The target is an anti-sigma factor antagonist from an Acidobacteriota bacterium.

Target sequence: MMQIEVIEDESQHVVIVGLSGRMDSSNSRAFEEKMVNLIQAGKTRMVVDCAQLQYISSAGLRVFLMAAKQLTMAKGKLILASLNDDVRQVFNLTGFSSIFQICDSREEAIRNHGD

Starting nanobody, numbered sequentially along the chain: QVQLVESGGGLVQAGGSLRLSCAASGYTDSLEVYGWFRQAPGKEREGVAAMFIGYGLTLYADSVKGRFTISRDKGKNTVYLQMDSLKPEDTATYYCAASDDPVAKPAERQWGQGTQVTVSS

Structure prediction before any mutation:
Amino acid sequence: MMQIEVIEDESQHVVIVGLSGRMDSSNSRAFEEKMVNLIQAGKTRMVVDCAQLQYISSAGLRVFLMAAKQLTMAKGKLILASLNDDVRQVFNLTGFSSIFQICDSREEAIRNHGD
Amino acid sequence: QVQLVESGGGLVQAGGSLRLSCAASGYTDSLEVYGWFRQAPGKEREGVAAMFIGYGLTLYADSVKGRFTISRDKGKNTVYLQMDSLKPEDTATYYCAASDDPVAKPAERQWGQGTQVTVSS
Repeated sequence: MMQIEVIEDESQHVVIVGLSGRMDSSNSRAFEEKMVNLIQAGKTRMVVDCAQLQYISSAGLRVFLMAAKQLTMAKGKLILASLNDDVRQVFNLTGFSSIFQICDSREEAIRNHGD
Repeated sequence: QVQLVESGGGLVQAGGSLRLSCAASGYTDSLEVYGWFRQAPGKEREGVAAMFIGYGLTLYADSVKGRFTISRDKGKNTVYLQMDSLKPEDTATYYCAASDDPVAKPAERQWGQGTQVTVSS
């Protein structure tokens, strides 16, 4: 099961998308749809907070590629935060850990949008 | 089956430029991602740049953003890495990798033999 929480920080113009549980092919479309809707609504300074994310499959990784594409087209920025060891290992194995911007915490990710 | 051959490595002074080439041959029509990786002695291999064909997306490691550019010549099935403003810490063996799966693990990718880049101070 996976849950998605959206928090809009209007003072810093950042949208935080919190992921909880396990992301796989059965639920990755819900994450993709949420991301696309936010980006099309002009929310282009985004943080995906993975603090409660326990697992991600290849279907979930493809959503991150789609989100990166959409944000690049919108001249926005995607920052990931708080990957646990298991999820980080998936990113390491695919080479994503060095080409996505990943912070240790939600707070750090928000600050990096301020630059 | 796909074969990859890197070229363009060499010795260059800090602040200089090099352009690496990765020529792909074989069944290249299905390739969905090209990646440049590097490995310095005693360090783990790290991703430097990636081109995701179906997504129309290029991504870069923070350490090379603004200095390195990945590009592709579709007619020659060749991917390039333009490396500008080179620093001694860019010294490494550079590898090209490709796959028909944009999220393939390293063991599932086709790899070139590597080309050495050495940046002197």

All structures and binding outcomes here are computational predictions, and none has been measured.

## Step 1: Y55H

Does Y55H impair the nanobody's predicted binding? Yes, severely. Tyr55, in CDR2, rests against Leu65 and Met66 on a target helix. With histidine, no reliable binding pose emerges, perhaps because the smaller, more polar ring covers these hydrophobic side chains poorly. The starting nanobody remains the working design, the best so far and the basis for the next mutation.

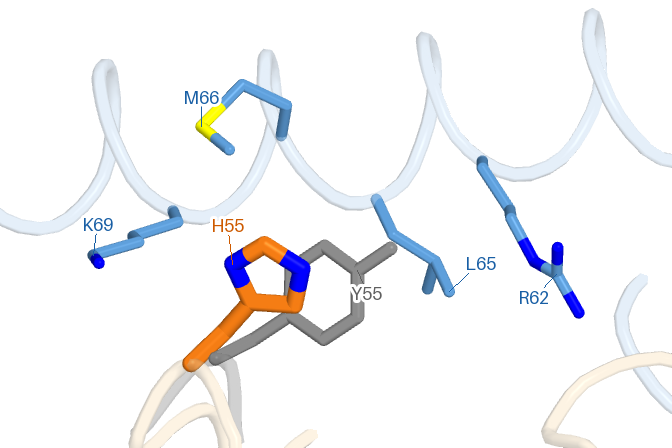
Y55H overlaid on the earlier pose, with the old side chain gray, the new one orange, and target Arg62, Leu65, Met66 and Lys69 blue. Throughout, dashed lines are the polar contacts of just the one model drawn; only those that persist from model to model count as bonds in the text.

## Step 2: F52K

Is predicted binding lower or higher after F52K? Much lower. Phe52, in CDR2, lies against a hydrophobic patch formed by the target's Leu65, Phe96 and Ile99. The lysine variant cannot be placed with confidence. Trading a flat nonpolar ring for a charge that is costly to bury is the likely cause.

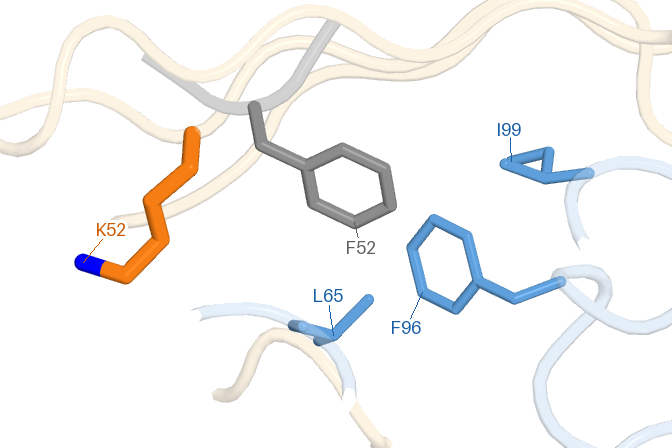
F52K with target Leu65, Phe96 and Ile99.

## Step 3: P102R

What does P102R do to predicted affinity? It reduces it sharply. Pro102, in CDR3, touches the target's Leu65, whereas the arginine variant has no dependable pose. Proline restricts the backbone, so replacing it may loosen the loop while also bringing a positive charge near the target's Arg62.

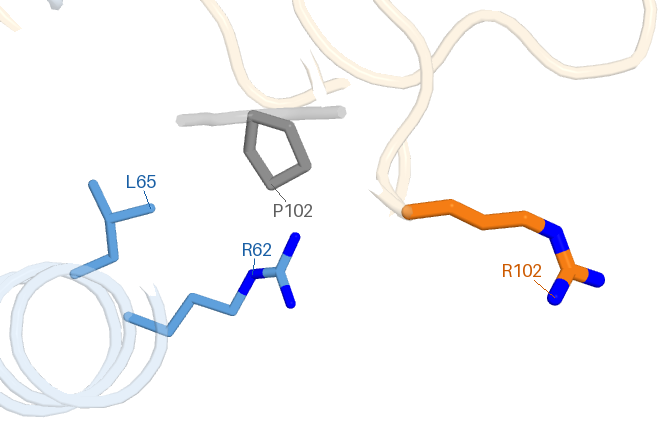
P102R overlaid on the earlier pose, with target Arg62 and Leu65.

## Step 4: Y55N

Does Y55N weaken binding in the model? Yes, greatly. Tyrosine's contacts with the target's Leu65 and Met66 give way to an uncertain pose. Asparagine is short and polar, so this agrees with step 1 in suggesting that the patch needs a broad nonpolar face.

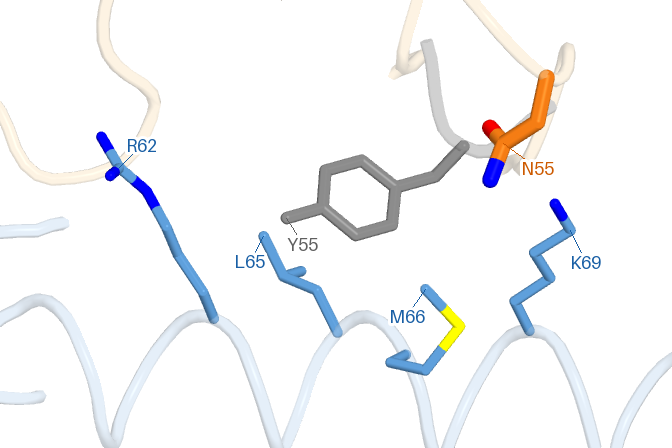
Y55N overlaid on the earlier pose, with target Arg62, Leu65, Met66 and Lys69.

## Step 5: K105L

Is computed binding lower or higher after K105L? Higher. Lys105, in CDR3, only grazes the target's Leu93, while leucine settles against it. Two branched hydrocarbon side chains can shield each other from water, which plausibly explains the gain. K105L joins the working design.

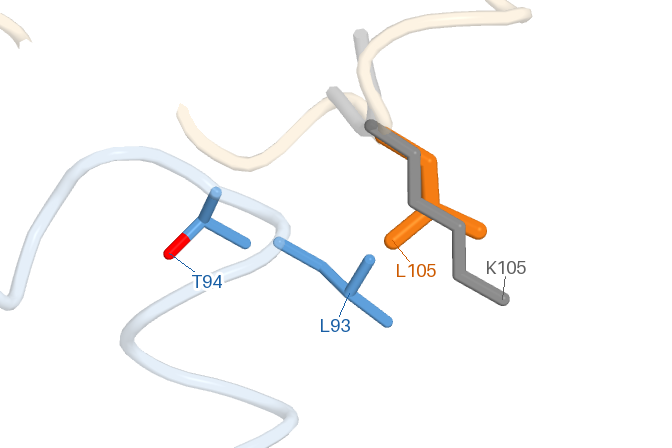
K105L with target Leu93 and Thr94.

## Step 6: D101W

What does D101W do to the expected affinity? It lowers it substantially. Asp101, in CDR3, forms a salt bridge with the target's Arg62, and with tryptophan the pose becomes unreliable. The mutation removes a complementary charge and adds considerable bulk, and either could be responsible.

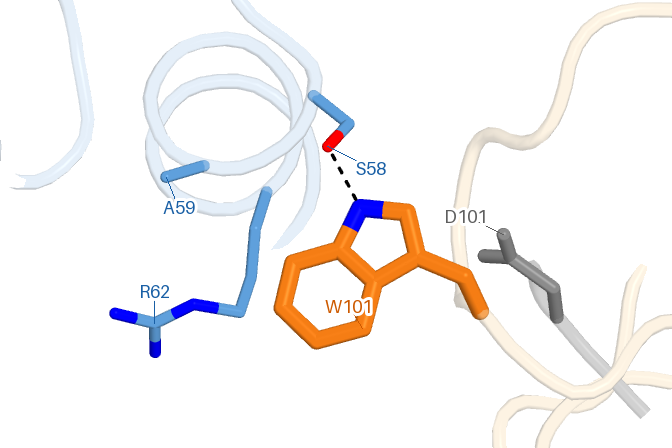
D101W with target Ser58, Ala59 and Arg62.

## Step 7: R109I

Does R109I impair predicted binding? Yes, it does. Arg109, in CDR3, donates a hydrogen bond to the backbone of the target's Thr94. Isoleucine makes no lasting contact with the target. Its shorter side chain has no donor group, which probably accounts for the loss.

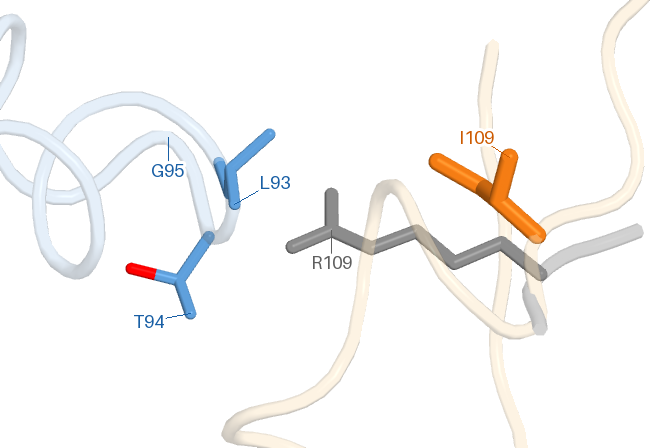
R109I with target Leu93, Thr94 and Gly95.

## Step 8: P102K

Is modelled binding lower or higher after P102K? Far lower. Proline's contact with the target's Leu65 again gives way to an uncertain pose. Lysine and arginine are both long, flexible and positive, so these two variants cannot separate the effect of charge from that of losing the proline ring.

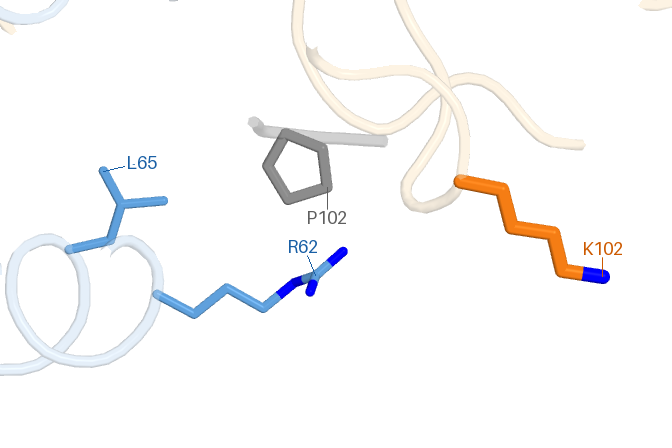
P102K overlaid on the earlier pose, with target Arg62 and Leu65.

## Step 9: L59N

What does L59N do to computed affinity? It reduces it. Leu59, in CDR2, nestles against the target's Ile99 and Phe100, while asparagine touches Ser98 and Ile99 and leaves Phe100 behind. The backbone of binder Gly54 gains a hydrogen bond to target Lys69, but that of framework Gly47 loses one to target Ser98. With one bond traded for another, poorer hydrophobic packing is a reasonable explanation.

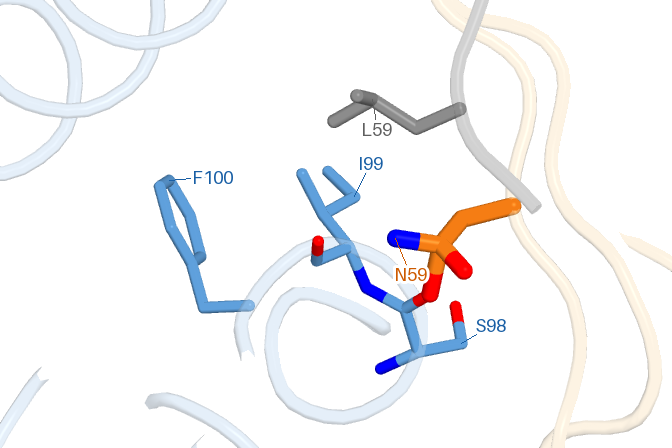
L59N with target Ser98, Ile99 and Phe100.

## Step 10: Y55V

Is Y55V predicted to impair binding? Yes, heavily. Valine touches the target's Lys69 and hydrogen-bonds to it through the binder's backbone, but tyrosine's contacts with Leu65 and Met66 are gone. Since valine is nonpolar, hydrophobicity alone seems insufficient here, and size and reach probably matter too.

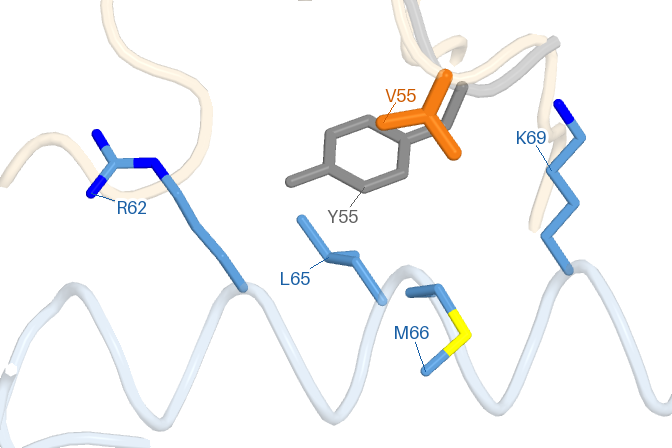
Y55V with target Arg62, Leu65, Met66 and Lys69.

## Step 11: P106K

Is predicted binding lower or higher after P106K? Higher. Pro106, in CDR3, leans on the target's Leu93. Lysine instead lies along Thr94 and Gly95 and forms a hydrogen bond with Thr94, backbone to backbone. Framework Phe37 also meets target Gly95, although Arg109 loses its bond to Thr94.

Replacing proline frees a backbone NH and allows new loop shapes, which may improve the fit. Evidently the Arg109 bond can be given up when other contacts change with it. P106K is carried forward alongside K105L.

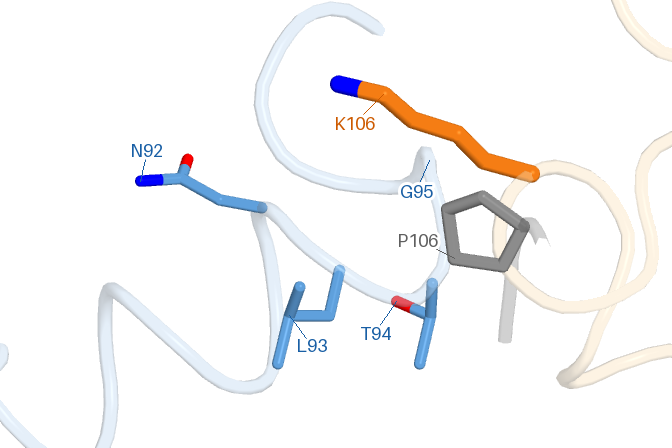
P106K with target Asn92, Leu93, Thr94 and Gly95.

## Step 12: V103I

What does V103I do to modelled affinity? It cuts it drastically. Val103, in CDR3, sits among the target's Ser58, Leu61, Arg62 and Phe96. Isoleucine is just one methylene group larger, yet no trustworthy pose is found. The chemistry is nearly unchanged, which suggests a pocket with little spare room.

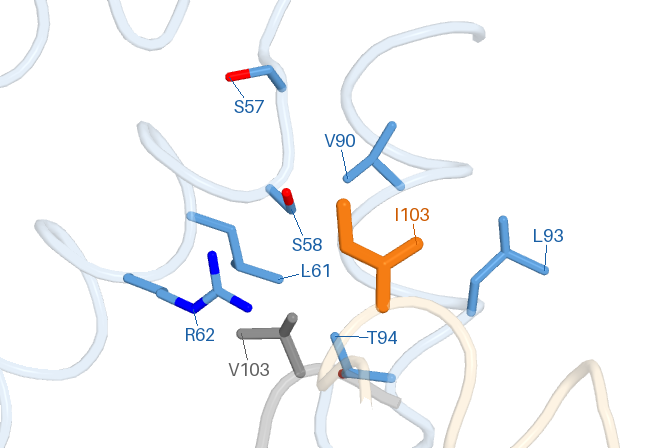
V103I with target Ser57, Ser58, Leu61, Arg62, Val90, Leu93 and Thr94.

## Step 13: Y55K

Does Y55K harm the computed binding? Yes, markedly. Without tyrosine against the target's Leu65 and Met66, the pose is once more uncertain. Lysine has length but no flat face, and its charge may be unwelcome near the target's Arg62 and Lys69. Like histidine, asparagine and valine, it lacks the large aromatic surface this position appears to need.

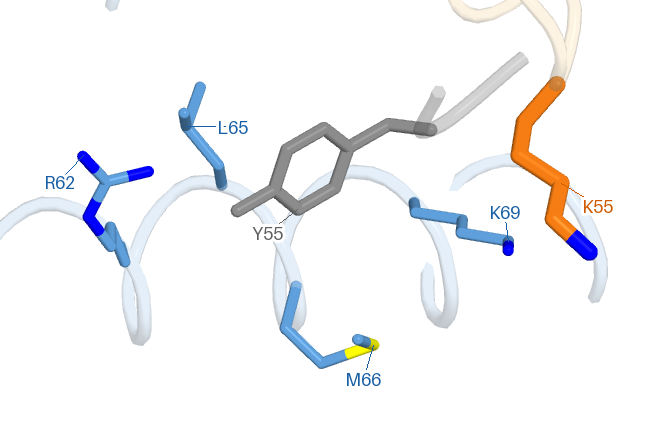
Y55K overlaid on the earlier pose, with target Arg62, Leu65, Met66 and Lys69.

## Step 14: K106N

Is binding expected to be lower or higher after K106N? Lower. Asparagine keeps lysine's contacts with the target's Thr94 and Gly95, but exchanges the main-chain bond with Thr94 for a hydrogen bond to the backbone of Asn92. Asparagine also has a backbone NH, so removing proline may not be the whole story in step 11. Lysine's length or charge probably contributes.

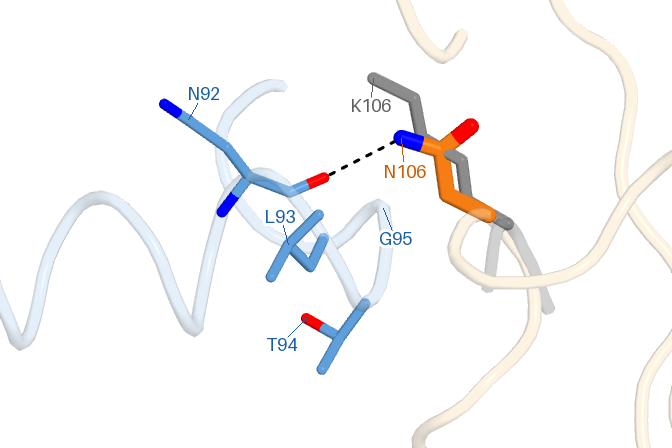
K106N with target Asn92, Leu93, Thr94 and Gly95.

## Step 15: D101W

What does D101W do to predicted affinity now that the working design carries K105L + P106K? It again reduces it steeply. Aspartate's salt bridge to the target's Arg62 is removed, and no credible pose results. The added lysine at 106 does not make tryptophan tolerable here.

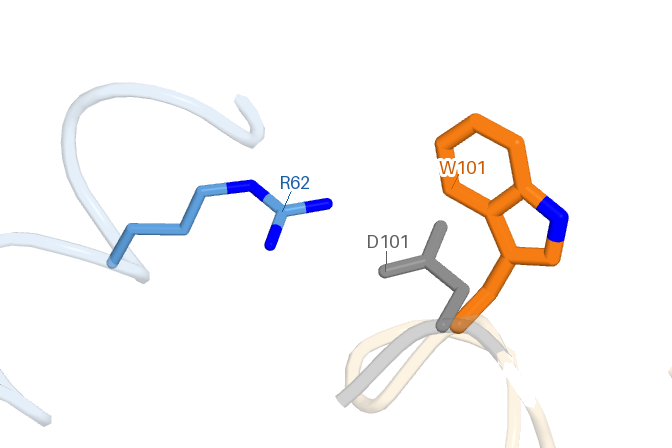
D101W overlaid on the earlier pose, with target Arg62.

## Step 16: V33Y

Does V33Y impair predicted binding? No, it improves it greatly. Neither valine nor tyrosine at this CDR1 position keeps steady contact with the target, so direct contacts do not explain the gain.

The changes appear elsewhere. Leu105 packs against target Leu93, the main-chain bond of Lys106 moves from Thr94 to Leu93, and Arg109 regains its bond to the Thr94 backbone, while Phe37 leaves Gly95. The larger ring may support CDR3 from within the nanobody, though that is an inference. V33Y is kept.

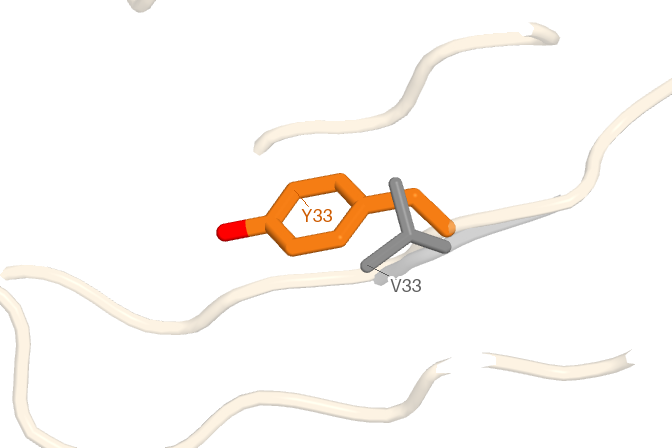
V33Y, with no target residue near enough to be drawn.

## What this target wants from a binder

The best design overall carries V33Y + K105L + P106K. It has a confidently modelled interface and is predicted to bind far better than the starting nanobody.

Final sequence: QVQLVESGGGLVQAGGSLRLSCAASGYTDSLEYYGWFRQAPGKEREGVAAMFIGYGLTLYADSVKGRFTISRDKGKNTVYLQMDSLKPEDTATYYCAASDDPVALKAERQWGQGTQVTVSS

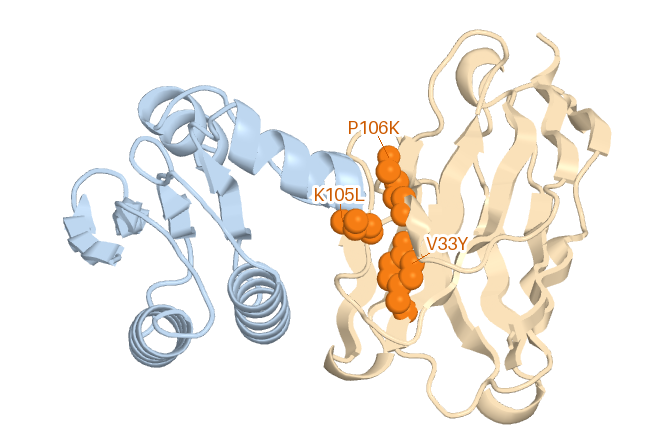
The final complex, with the target pale blue, the binder pale orange and the side chains that differ from the start as orange spheres.

The predictions favor broad hydrophobic coverage of the target's helices by CDR2. That means aromatic Phe52 against Leu65, Phe96 and Ile99, aromatic Tyr55 against Leu65 and Met66, and aliphatic Leu59 against Ile99 and Phe100. Binder Leu57, which touches Leu65 and Ala68, and Gly47, whose backbone bonds to Ser98, also take part but are untested.

Around the target's Arg62, they favor compact CDR3 residues: acidic Asp101 for the salt bridge, rigid Pro102, which now rests on Arg62, and small Val103 in its pocket. Along target Asn92 to Gly95, they favor nonpolar Leu105 on Leu93, long Lys106 bonded to the backbone of Asn92 and Leu93, and Arg109 as a donor to the Thr94 backbone. Tyrosine is preferred over valine at binder position 33, apparently for an indirect effect.

They disfavor polar or charged replacements at binder positions 52, 55 and 59, a small side chain at 55, tryptophan at 101, positive residues at 102, extra bulk at 103, and shorter substitutes such as asparagine at 106 or isoleucine at 109.